A nanobody against an SPF27 family protein from Alkalimarinus

The target was a pre-mRNA-splicing factor SPF27 family protein from Alkalimarinus, possibly just one domain of it. Its site was a helical surface, rich in acidic residues, with a few basic and hydrophobic side chains among them.

Target sequence: MTTLHDELKSVSDAIKQQRDEINLQLHLAKGEVKDDLEDLEEKWRQLMDKMSEISQEAESAGRDILESAKELGTQIKEGYERIKAKI

Starting nanobody (VHH): QVQLAESGGGLVQPGGSLRLSCSASGGTDDIIRMGWYRQAPGKQRELVASIRARRSPKTNYADSVKGRFTISRDNVEKRVYLEMNNLKPEDTAVYYCNAWGYFRDYWGQGTQVTVSS

Modelled complex:
């Protein structure tokens, strides 16, 4: 069953779009904004790890991974919105 | 553009030690984490160890190498090292240096580590 992987991929694709938008403005990022971006990049790695993990799990465990990933995705989205306000 | 160069691989007997080195050049100011991945024949590439390149060092290790491998960094030279001790045949793999920058990854060409009698 790859439906859970597809759901997680949908979450990550939406965030990747935001990452790409911020990347275009990276040259404007200074000091604390760069530290914030580093922290968000660490969360992005965690999200990518969950995508790899979910494809190897039974459905019930995969559902837990997906719910964890959706929460992480919300944190990343909110972080990018805060950064947009600072640039 | 970041370029990564690995060195230190080779053939070693079980129980032996190797030290891998990776240097980064080019636009290195945006690198936030460096580390090592490995790929054994017939297996997927896996994280071995990583270390934060900006701010205080924070390390991460695969369970299979904890206590035997140590990652360290030299921020002035933009280098990372992997000290591999008590090597086992299952550590045989191509080891790739990795650098994670803001929004992008960089990979080295890989260096072969072979543990065999």
């Amino acid at each position: 069953m790859t439906t859970l992987h597809d759901e997680l991929k949908s979450v990550s694709d939406a965030i990747k779009q935001q990452r790409d938008e911020i990347n275009l403005q990276l040259h404007l990022a200074k000091g604390e904004v760069k530290d914030d971006l580093e922290d968000l990049e660490e969360k992005w790695r965690q999200l990518m790890d969950k995508m790899s993990e979910i494809s190897q799990e039974a459905e019930s465990a995969g559902r837990d991974i997906l719910e964890s990933a959706k929460e992480l995705g919300t944190q990343i989205k909110e972080g990018y919105e805060r950064i947009k306000a600072k640039i | 553009q970041v370029q990564l160069a690995e060195s230190g691989g080779g053939l070693v007997q079980p129980g032996g030690s190797l030290r891998l080195s990776c240097s980064a050049s080019g636009g290195t100011d945006d690198i936030i984490r460096m580390g090592w991945y490995r790929q054994a024949p017939g297996k997927q590439r896996e994280l071995v160890a990583s270390i934060r390149a900006r701010r205080s060092p924070k390390t991460n290790y695969a369970d299979s190498v904890k206590g035997r491998f140590t990652i360290s960094r030299d921020n002035v030279e933009k280098r990372v090292y992997l000290e591999m001790n008590n090597l086992k045949p299952e550590d045989t793999a191509v080891y790739y240096c990795n650098a994670w920058g803001y929004f992008r990854d960089y990979w080295g060409q890989g260096t072969q580590v072979t543990v065999s009698s």

All structures and effects here came from a prediction model's assessment of the interface, not from experiment. Residues are numbered sequentially along each chain, without an antibody numbering scheme. Each design was made from, and compared with, the best one so far, called the parent.

The first design carried p.Arg55Ile in the binder's CDR2 loop, where the arginine had rested against target Asp35 and formed salt bridges with Glu38 and Asp39. Computed binding went down, and the parent stayed. The model could not place the variant reliably, probably because isoleucine offered neither the charge nor the reach to engage that acidic cluster.

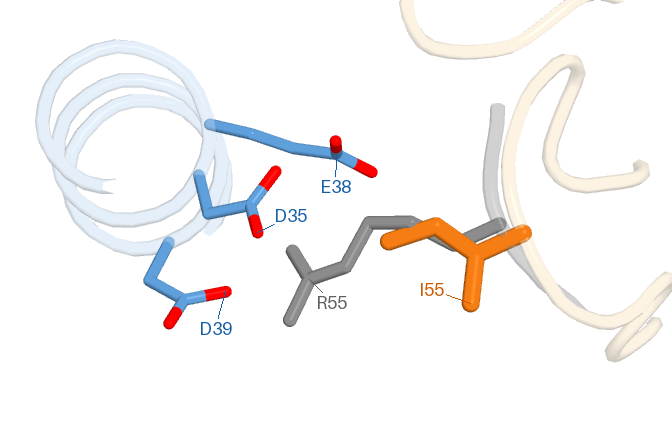
The mutation p.Arg55Ile laid onto the parent's pose, with the old side chain in gray, the new one in orange and target Asp35, Glu38 and Asp39 in blue. Throughout, dashed lines are the polar contacts of just the one model drawn; the discussion ignores those that don't recur across predictions.

Next came p.Asp30Leu in CDR1 with p.Tyr102Ile and p.Phe103Asp in CDR3. Asp30 had paired with target Lys34. Tyr102 had lain against target Leu26, Lys34, Leu37 and Glu38, hydrogen bonding to the Lys34 backbone, while Phe103 had contacted target Arg19, Ile22, Asn23, Leu26 and Glu41. Together the mutations lowered computed binding and were dropped. No dependable pose emerged. Losing a salt bridge and both rings could have explained this, but the blame could not be divided.

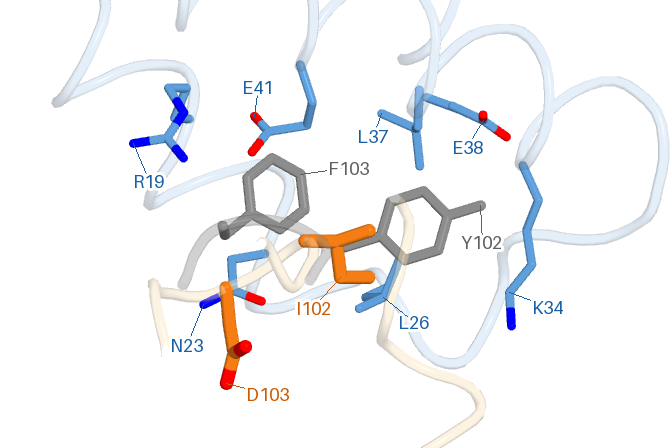
The mutations p.Tyr102Ile and p.Phe103Asp laid onto the parent's pose, with target residues including Leu26, Leu37 and Glu41.

In CDR1, p.Ile32Leu replaced a side chain that had packed against target Glu38 and Glu41. Computed binding fell, so isoleucine remained. The docking became uncertain even though the two residues are isomers, suggesting that shape mattered here as well as hydrophobicity.

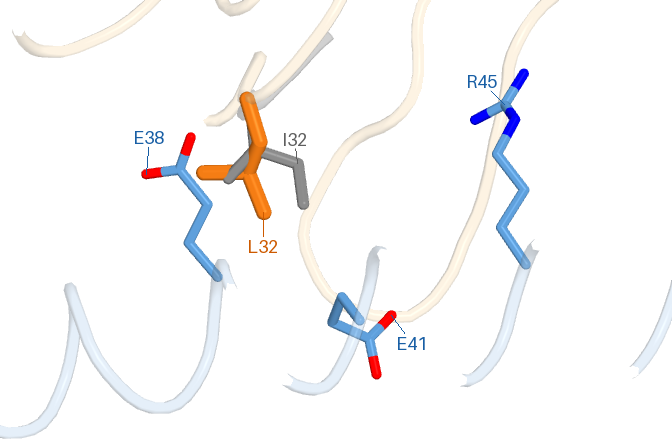
The mutation p.Ile32Leu beside target Glu38, Glu41 and Arg45.

The CDR2 mutation p.Arg52Gly removed a side chain that had only grazed target Glu38. Computed binding declined, and the design was set aside. Its placement was unreliable, which so light a contact hardly explained. The arginine may have supplied longer-range attraction to the acidic surface, or glycine may have loosened the loop.

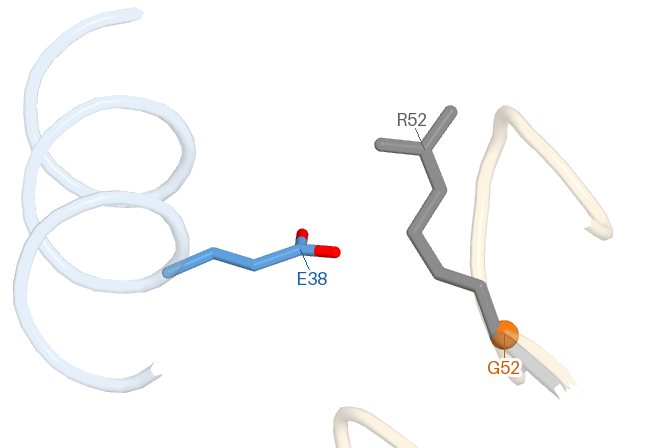
The mutation p.Arg52Gly laid onto the parent's pose near target Glu38.

With p.Asp105Glu, a CDR3 residue that had no persistent target contact grew by one methylene group. Computed binding went up, and this design became the parent. The glutamate had no consistent partner either, so the contacts did not account for the gain.

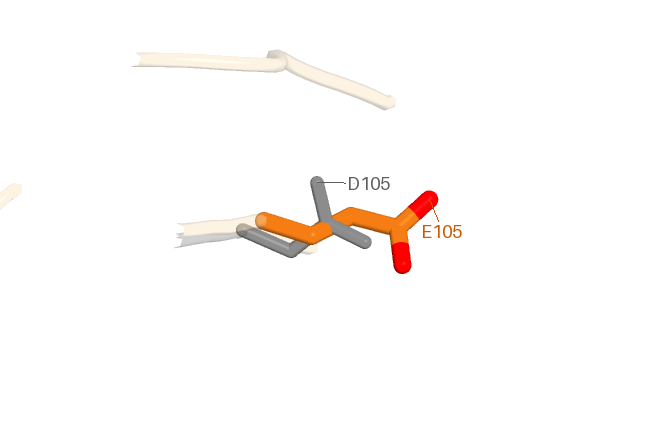
The mutation p.Asp105Glu, with no target residue close enough to be drawn.

The following design combined p.Ile32Phe, p.Gly101Glu and p.Tyr102Leu. Ile32 had sat against target Glu38 and Glu41, Gly101 had brushed Glu41, and Tyr102 had covered target Leu26, Lys34, Leu37 and Glu38. Computed binding rose, and all three mutations were carried forward.

Phe32 kept the isoleucine's partners, while Glu101 made no lasting contact. Leu102 gave up the hydrogen bond to the target's Lys34 backbone but kept the packing and added Glu41. Elsewhere, the binder's framework Tyr37 gained packing and a hydrogen bond with target Asp49, while binder Arg55 lost a salt bridge to Asp35 and binder Trp100 its hydrogen bond to Glu41. The nanobody may have settled more snugly along the helix, though no single mutation could be credited.

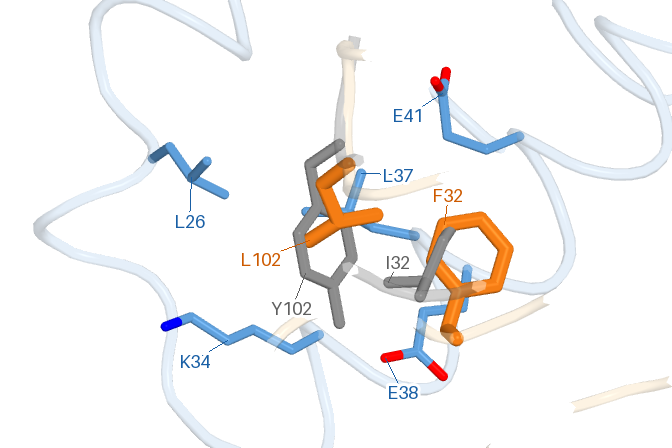
The mutations p.Tyr102Leu and p.Ile32Phe with target Leu26, Lys34, Leu37, Glu38 and Glu41.

Then p.Pro57Ile in CDR2 was paired with p.Trp100Gly in CDR3. The proline had made no regular target contact, and the tryptophan had leaned on target Arg45. The pair raised computed binding and gave a new parent. Neither new residue held on to the target, but binder Phe103 now also reached target Leu37, while binder Arg54 lost a salt bridge to target Asp35. The tryptophan was dispensable in this setting, and the benefit may have come indirectly through loop shape.

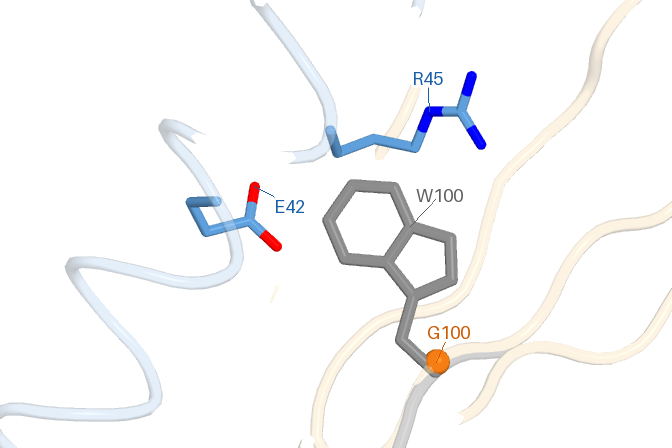
The mutation p.Trp100Gly near target Glu42 and Arg45.

On this parent, p.Phe103Asp was tried alone. The phenylalanine had nestled among target Arg19, Ile22, Asn23, Leu26, Leu37 and Glu41, with its backbone hydrogen bonded to Glu41. Computed binding dropped sharply, and the mutation was discarded. No trustworthy complex was predicted. Aspartate probably left the hydrophobic pocket unfilled while bringing a negative charge close to target Glu41.

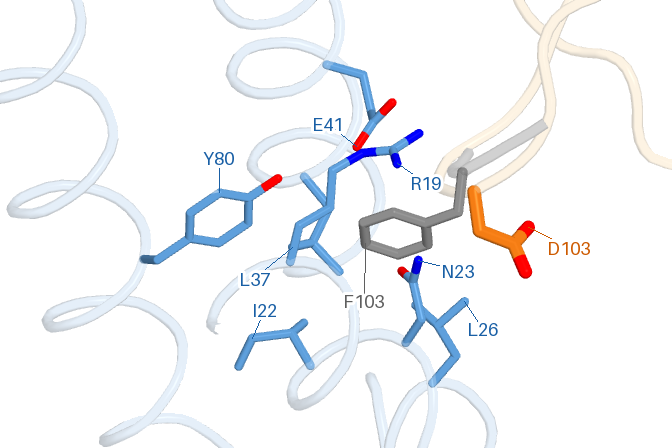
The mutation p.Phe103Asp among target residues including Ile22, Leu26, Leu37 and Glu41.

Another design restored two starting residues through p.Phe32Ile and p.Glu105Asp. Phe32 had packed on target Glu38 and Glu41, and Glu105 by now formed a salt bridge with target Arg45. Computed binding went far down, leaving the parent in place.

Asp105 kept the salt bridge, but Ile32 touched only Glu38. The binder's framework lost its links from Tyr37 to target Asp49 and from Gln44 to target Gln56. Binder Arg54 regained target Asp35, while binder Arg33 came near the like-charged target Arg45. The smaller residues may have seated the nanobody less well, although their effects were not separated.

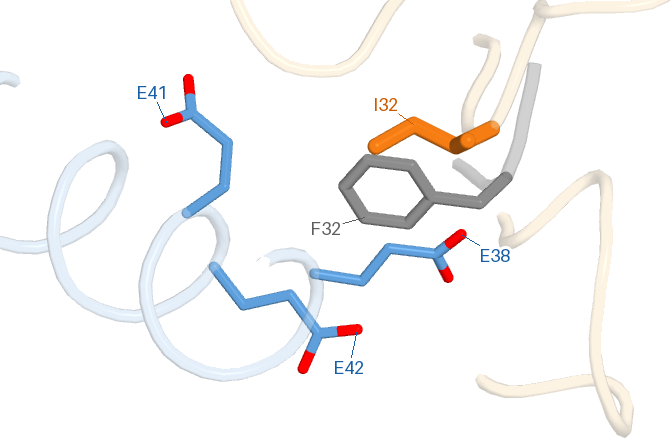
The mutation p.Phe32Ile beside target Glu38, Glu41 and Glu42.

The CDR1 mutation p.Arg33Asn shortened a side chain that had packed against target Arg45. A large fall in computed binding followed, and arginine was retained. Asparagine scarcely reached Arg45. Despite their like charges, two arginines can stack, and that packing, along with attraction to the surrounding acidic surface, may have been what was lost.

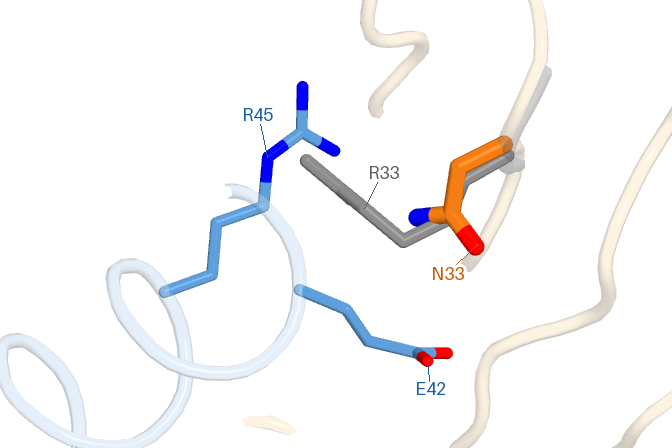
The mutation p.Arg33Asn near target Glu42 and Arg45.

In the design with p.Arg52Leu and p.Phe103Val, the arginine being replaced had a salt bridge to target Asp39, and the phenylalanine had filled the pocket around target Ile22, Leu26 and Leu37. Computed binding decreased steeply, so neither mutation was kept. The model found no convincing arrangement. Either the missing charge or the smaller pocket residue could have been responsible.

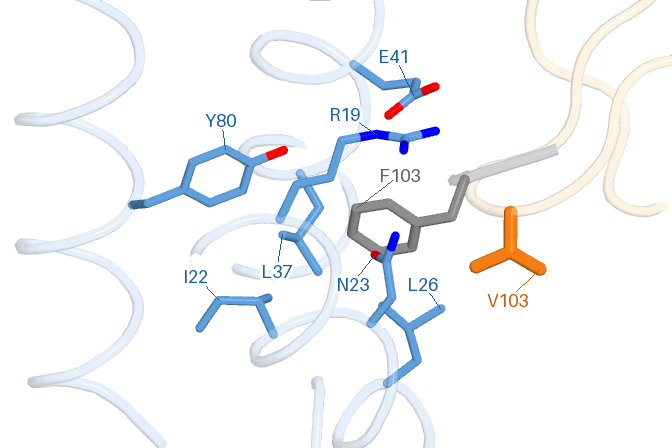
The mutation p.Phe103Val among target residues including Ile22, Leu26 and Leu37.

With p.Phe103Tyr, a hydroxyl was added to the ring that had occupied that same pocket. Computed binding went down a long way, and the parent stood. The pose was no longer well defined. The pocket may have lacked room for the hydroxyl, or a partner to compensate for burying it.

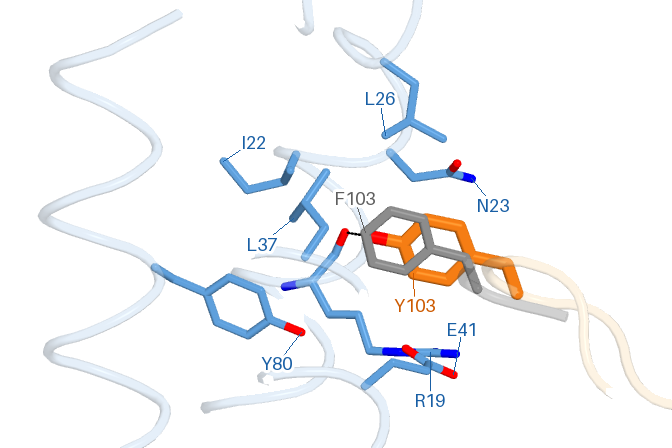
The mutation p.Phe103Tyr with target residues including Arg19, Ile22, Asn23 and Leu26.

Back in CDR1, p.Phe32His changed the ring that had lain on target Glu38 and Glu41. This cut computed binding heavily and was not adopted. The nanobody shifted, leaving His32 without a stable contact. Binder Tyr37 lost its hold on target Arg45 and Asp49, and binder Arg33 approached the positive charge of target Arg45. New packing by binder Arg52 on target Glu38 and binder Arg54 on target Lys34 did not compensate. A smaller, more polar ring seemed a poor match for the nonpolar stems of the glutamates.

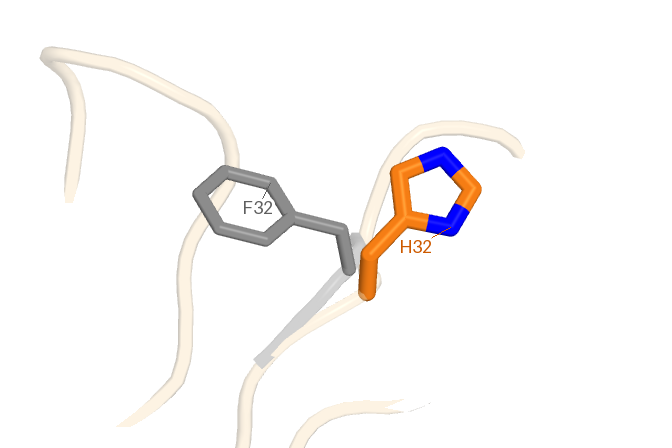
The mutation p.Phe32His, with the parent laid onto the new pose and no target residue close enough to be drawn.

The mutation p.Phe103Trp enlarged the ring that had sat between target Ile22, Leu26 and Leu37. Computed binding was much lower, and phenylalanine stayed. The variant could not be docked with any certainty. Taken with the tyrosine result, this suggested a closely fitted pocket in which aromatic character alone was not enough.

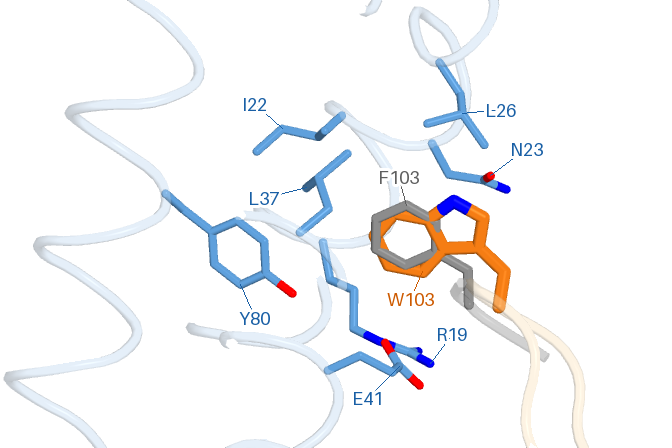
The mutation p.Phe103Trp among target residues including Ile22, Leu26, Leu37 and Tyr80.

Both phenylalanines changed in the design with p.Phe32Trp and p.Phe103Ile. The first had covered target Glu38 and Glu41, and the second the pocket by target Ile22 and Leu26. Down went computed binding, by a wide margin, and the design was dropped. Its position on the target was unresolved. Isoleucine may have fitted the pocket badly, so the result said little about tryptophan at position 32 by itself.

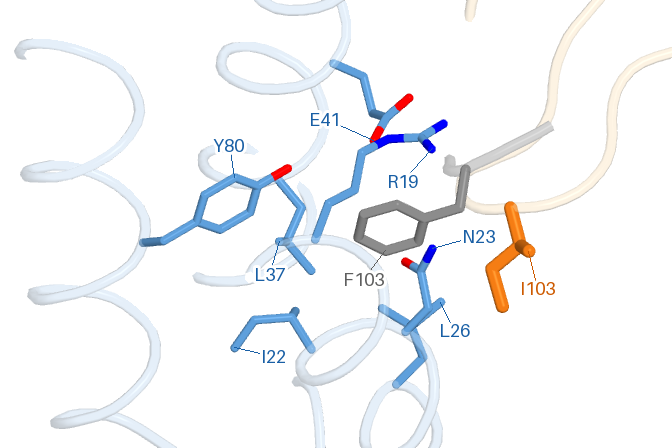
The mutation p.Phe103Ile with target residues including Ile22, Leu26 and Leu37.

In CDR3, p.Leu102Tyr was combined with p.Arg104Gln. The leucine had contacted target Leu26, Lys34, Leu37, Glu38 and Glu41, whereas the arginine had only skimmed target Arg19 and Glu41. Computed binding sank substantially, and the parent was unchanged.

Tyr102 hydrogen bonded to target Glu38 and the Lys34 backbone but lost Leu26 and Glu41, and Gln104 had no steady partner. Binder Arg54 gained contacts with target Asp35 and Glu38. The added polar contacts apparently did not make up for lost packing, lost positive charge or both.

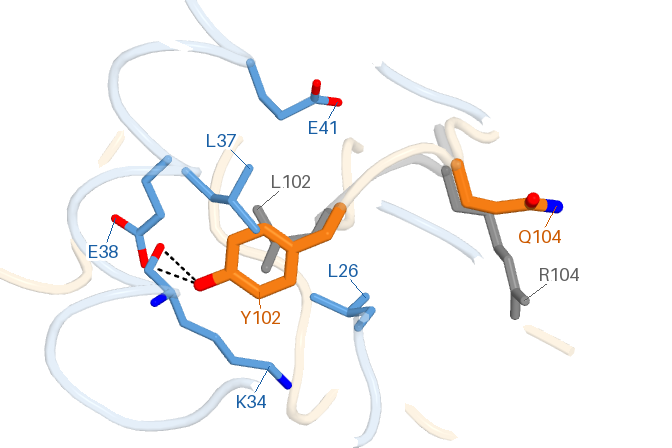
The mutations p.Leu102Tyr and p.Arg104Gln with target Leu26, Lys34, Leu37, Glu38 and Glu41.

The CDR2 mutation p.Ala53Leu enlarged a residue with no sustained target contact. Computed binding increased, making this design the parent. Leucine also stayed clear of the target, so the contacts offered no explanation, though it may have steadied the loop bearing the neighboring arginines.

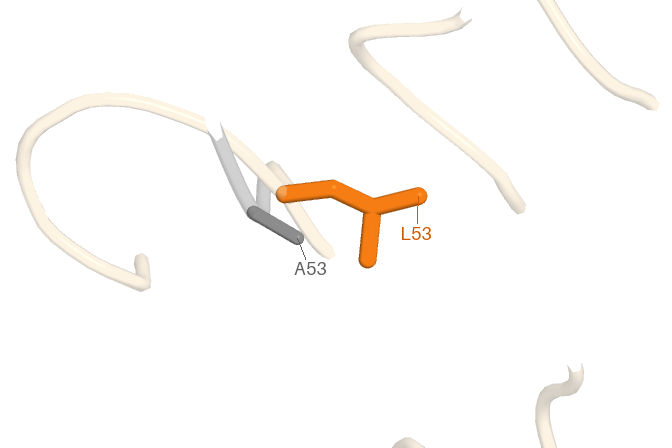
The mutation p.Ala53Leu, with no target residue near enough to be drawn.

A further design carried p.Arg52Ala, p.Arg54Val and p.Phe103Arg. Arg52 had formed salt bridges with target Asp39 and Glu42, Arg54 had paired with target Glu38, and Phe103 had filled the hydrophobic pocket. Computed binding fell a great deal, and the mutations were rejected. No credible pose remained. Stripping charge from CDR2 and introducing it at the pocket were both plausible causes.

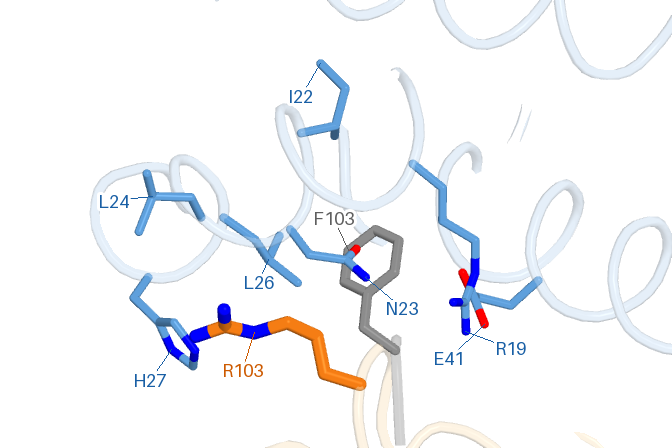
The mutation p.Phe103Arg with target residues including Arg19, Ile22, Leu26 and Glu41.

The best design overall was therefore the one that introduced p.Ala53Leu, which also carried p.Ile32Phe, p.Pro57Ile, p.Trp100Gly, p.Gly101Glu, p.Tyr102Leu and p.Asp105Glu. Its computed binding was far above that of the start, and its interface was predicted with confidence.

Final nanobody: QVQLAESGGGLVQPGGSLRLSCSASGGTDDIFRMGWYRQAPGKQRELVASIRLRRSIKTNYADSVKGRFTISRDNVEKRVYLEMNNLKPEDTAVYYCNAGELFREYWGQGTQVTVSS

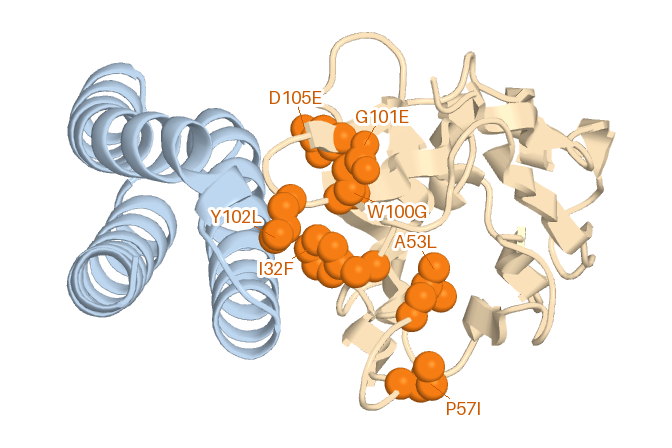
The whole final complex, with the target in pale blue, the binder in pale orange and side chains that differ from the start as orange spheres.

For this target, the predictions favored closely fitted hydrophobic side chains flanked by positive charge. Binder position 103 called for phenylalanine in the pocket around target Ile22, Leu26 and Leu37. Phe32 suited the stems of target Glu38 and Glu41, and Leu102 suited the patch at target Leu26 and Leu37, although leucine was never tested alone. Binder arginines at 52, 54 and 55 matched the acidic stretch of target Asp35, Glu38, Asp39 and Glu42, while binder Arg33 and Glu105 met target Arg45. The binder's framework extended the interface, with Tyr37 on target Arg45 and Asp49, Gln44 on target Gln56, and the backbone of binder Arg45 on target Ser52.

The predictions argued against replacing Phe103, even with another aromatic residue, against histidine or leucine at position 32, and against giving up the arginines at 33, 52 or 55. They also cautioned against trading close packing and positive charge for extra hydrogen bonds.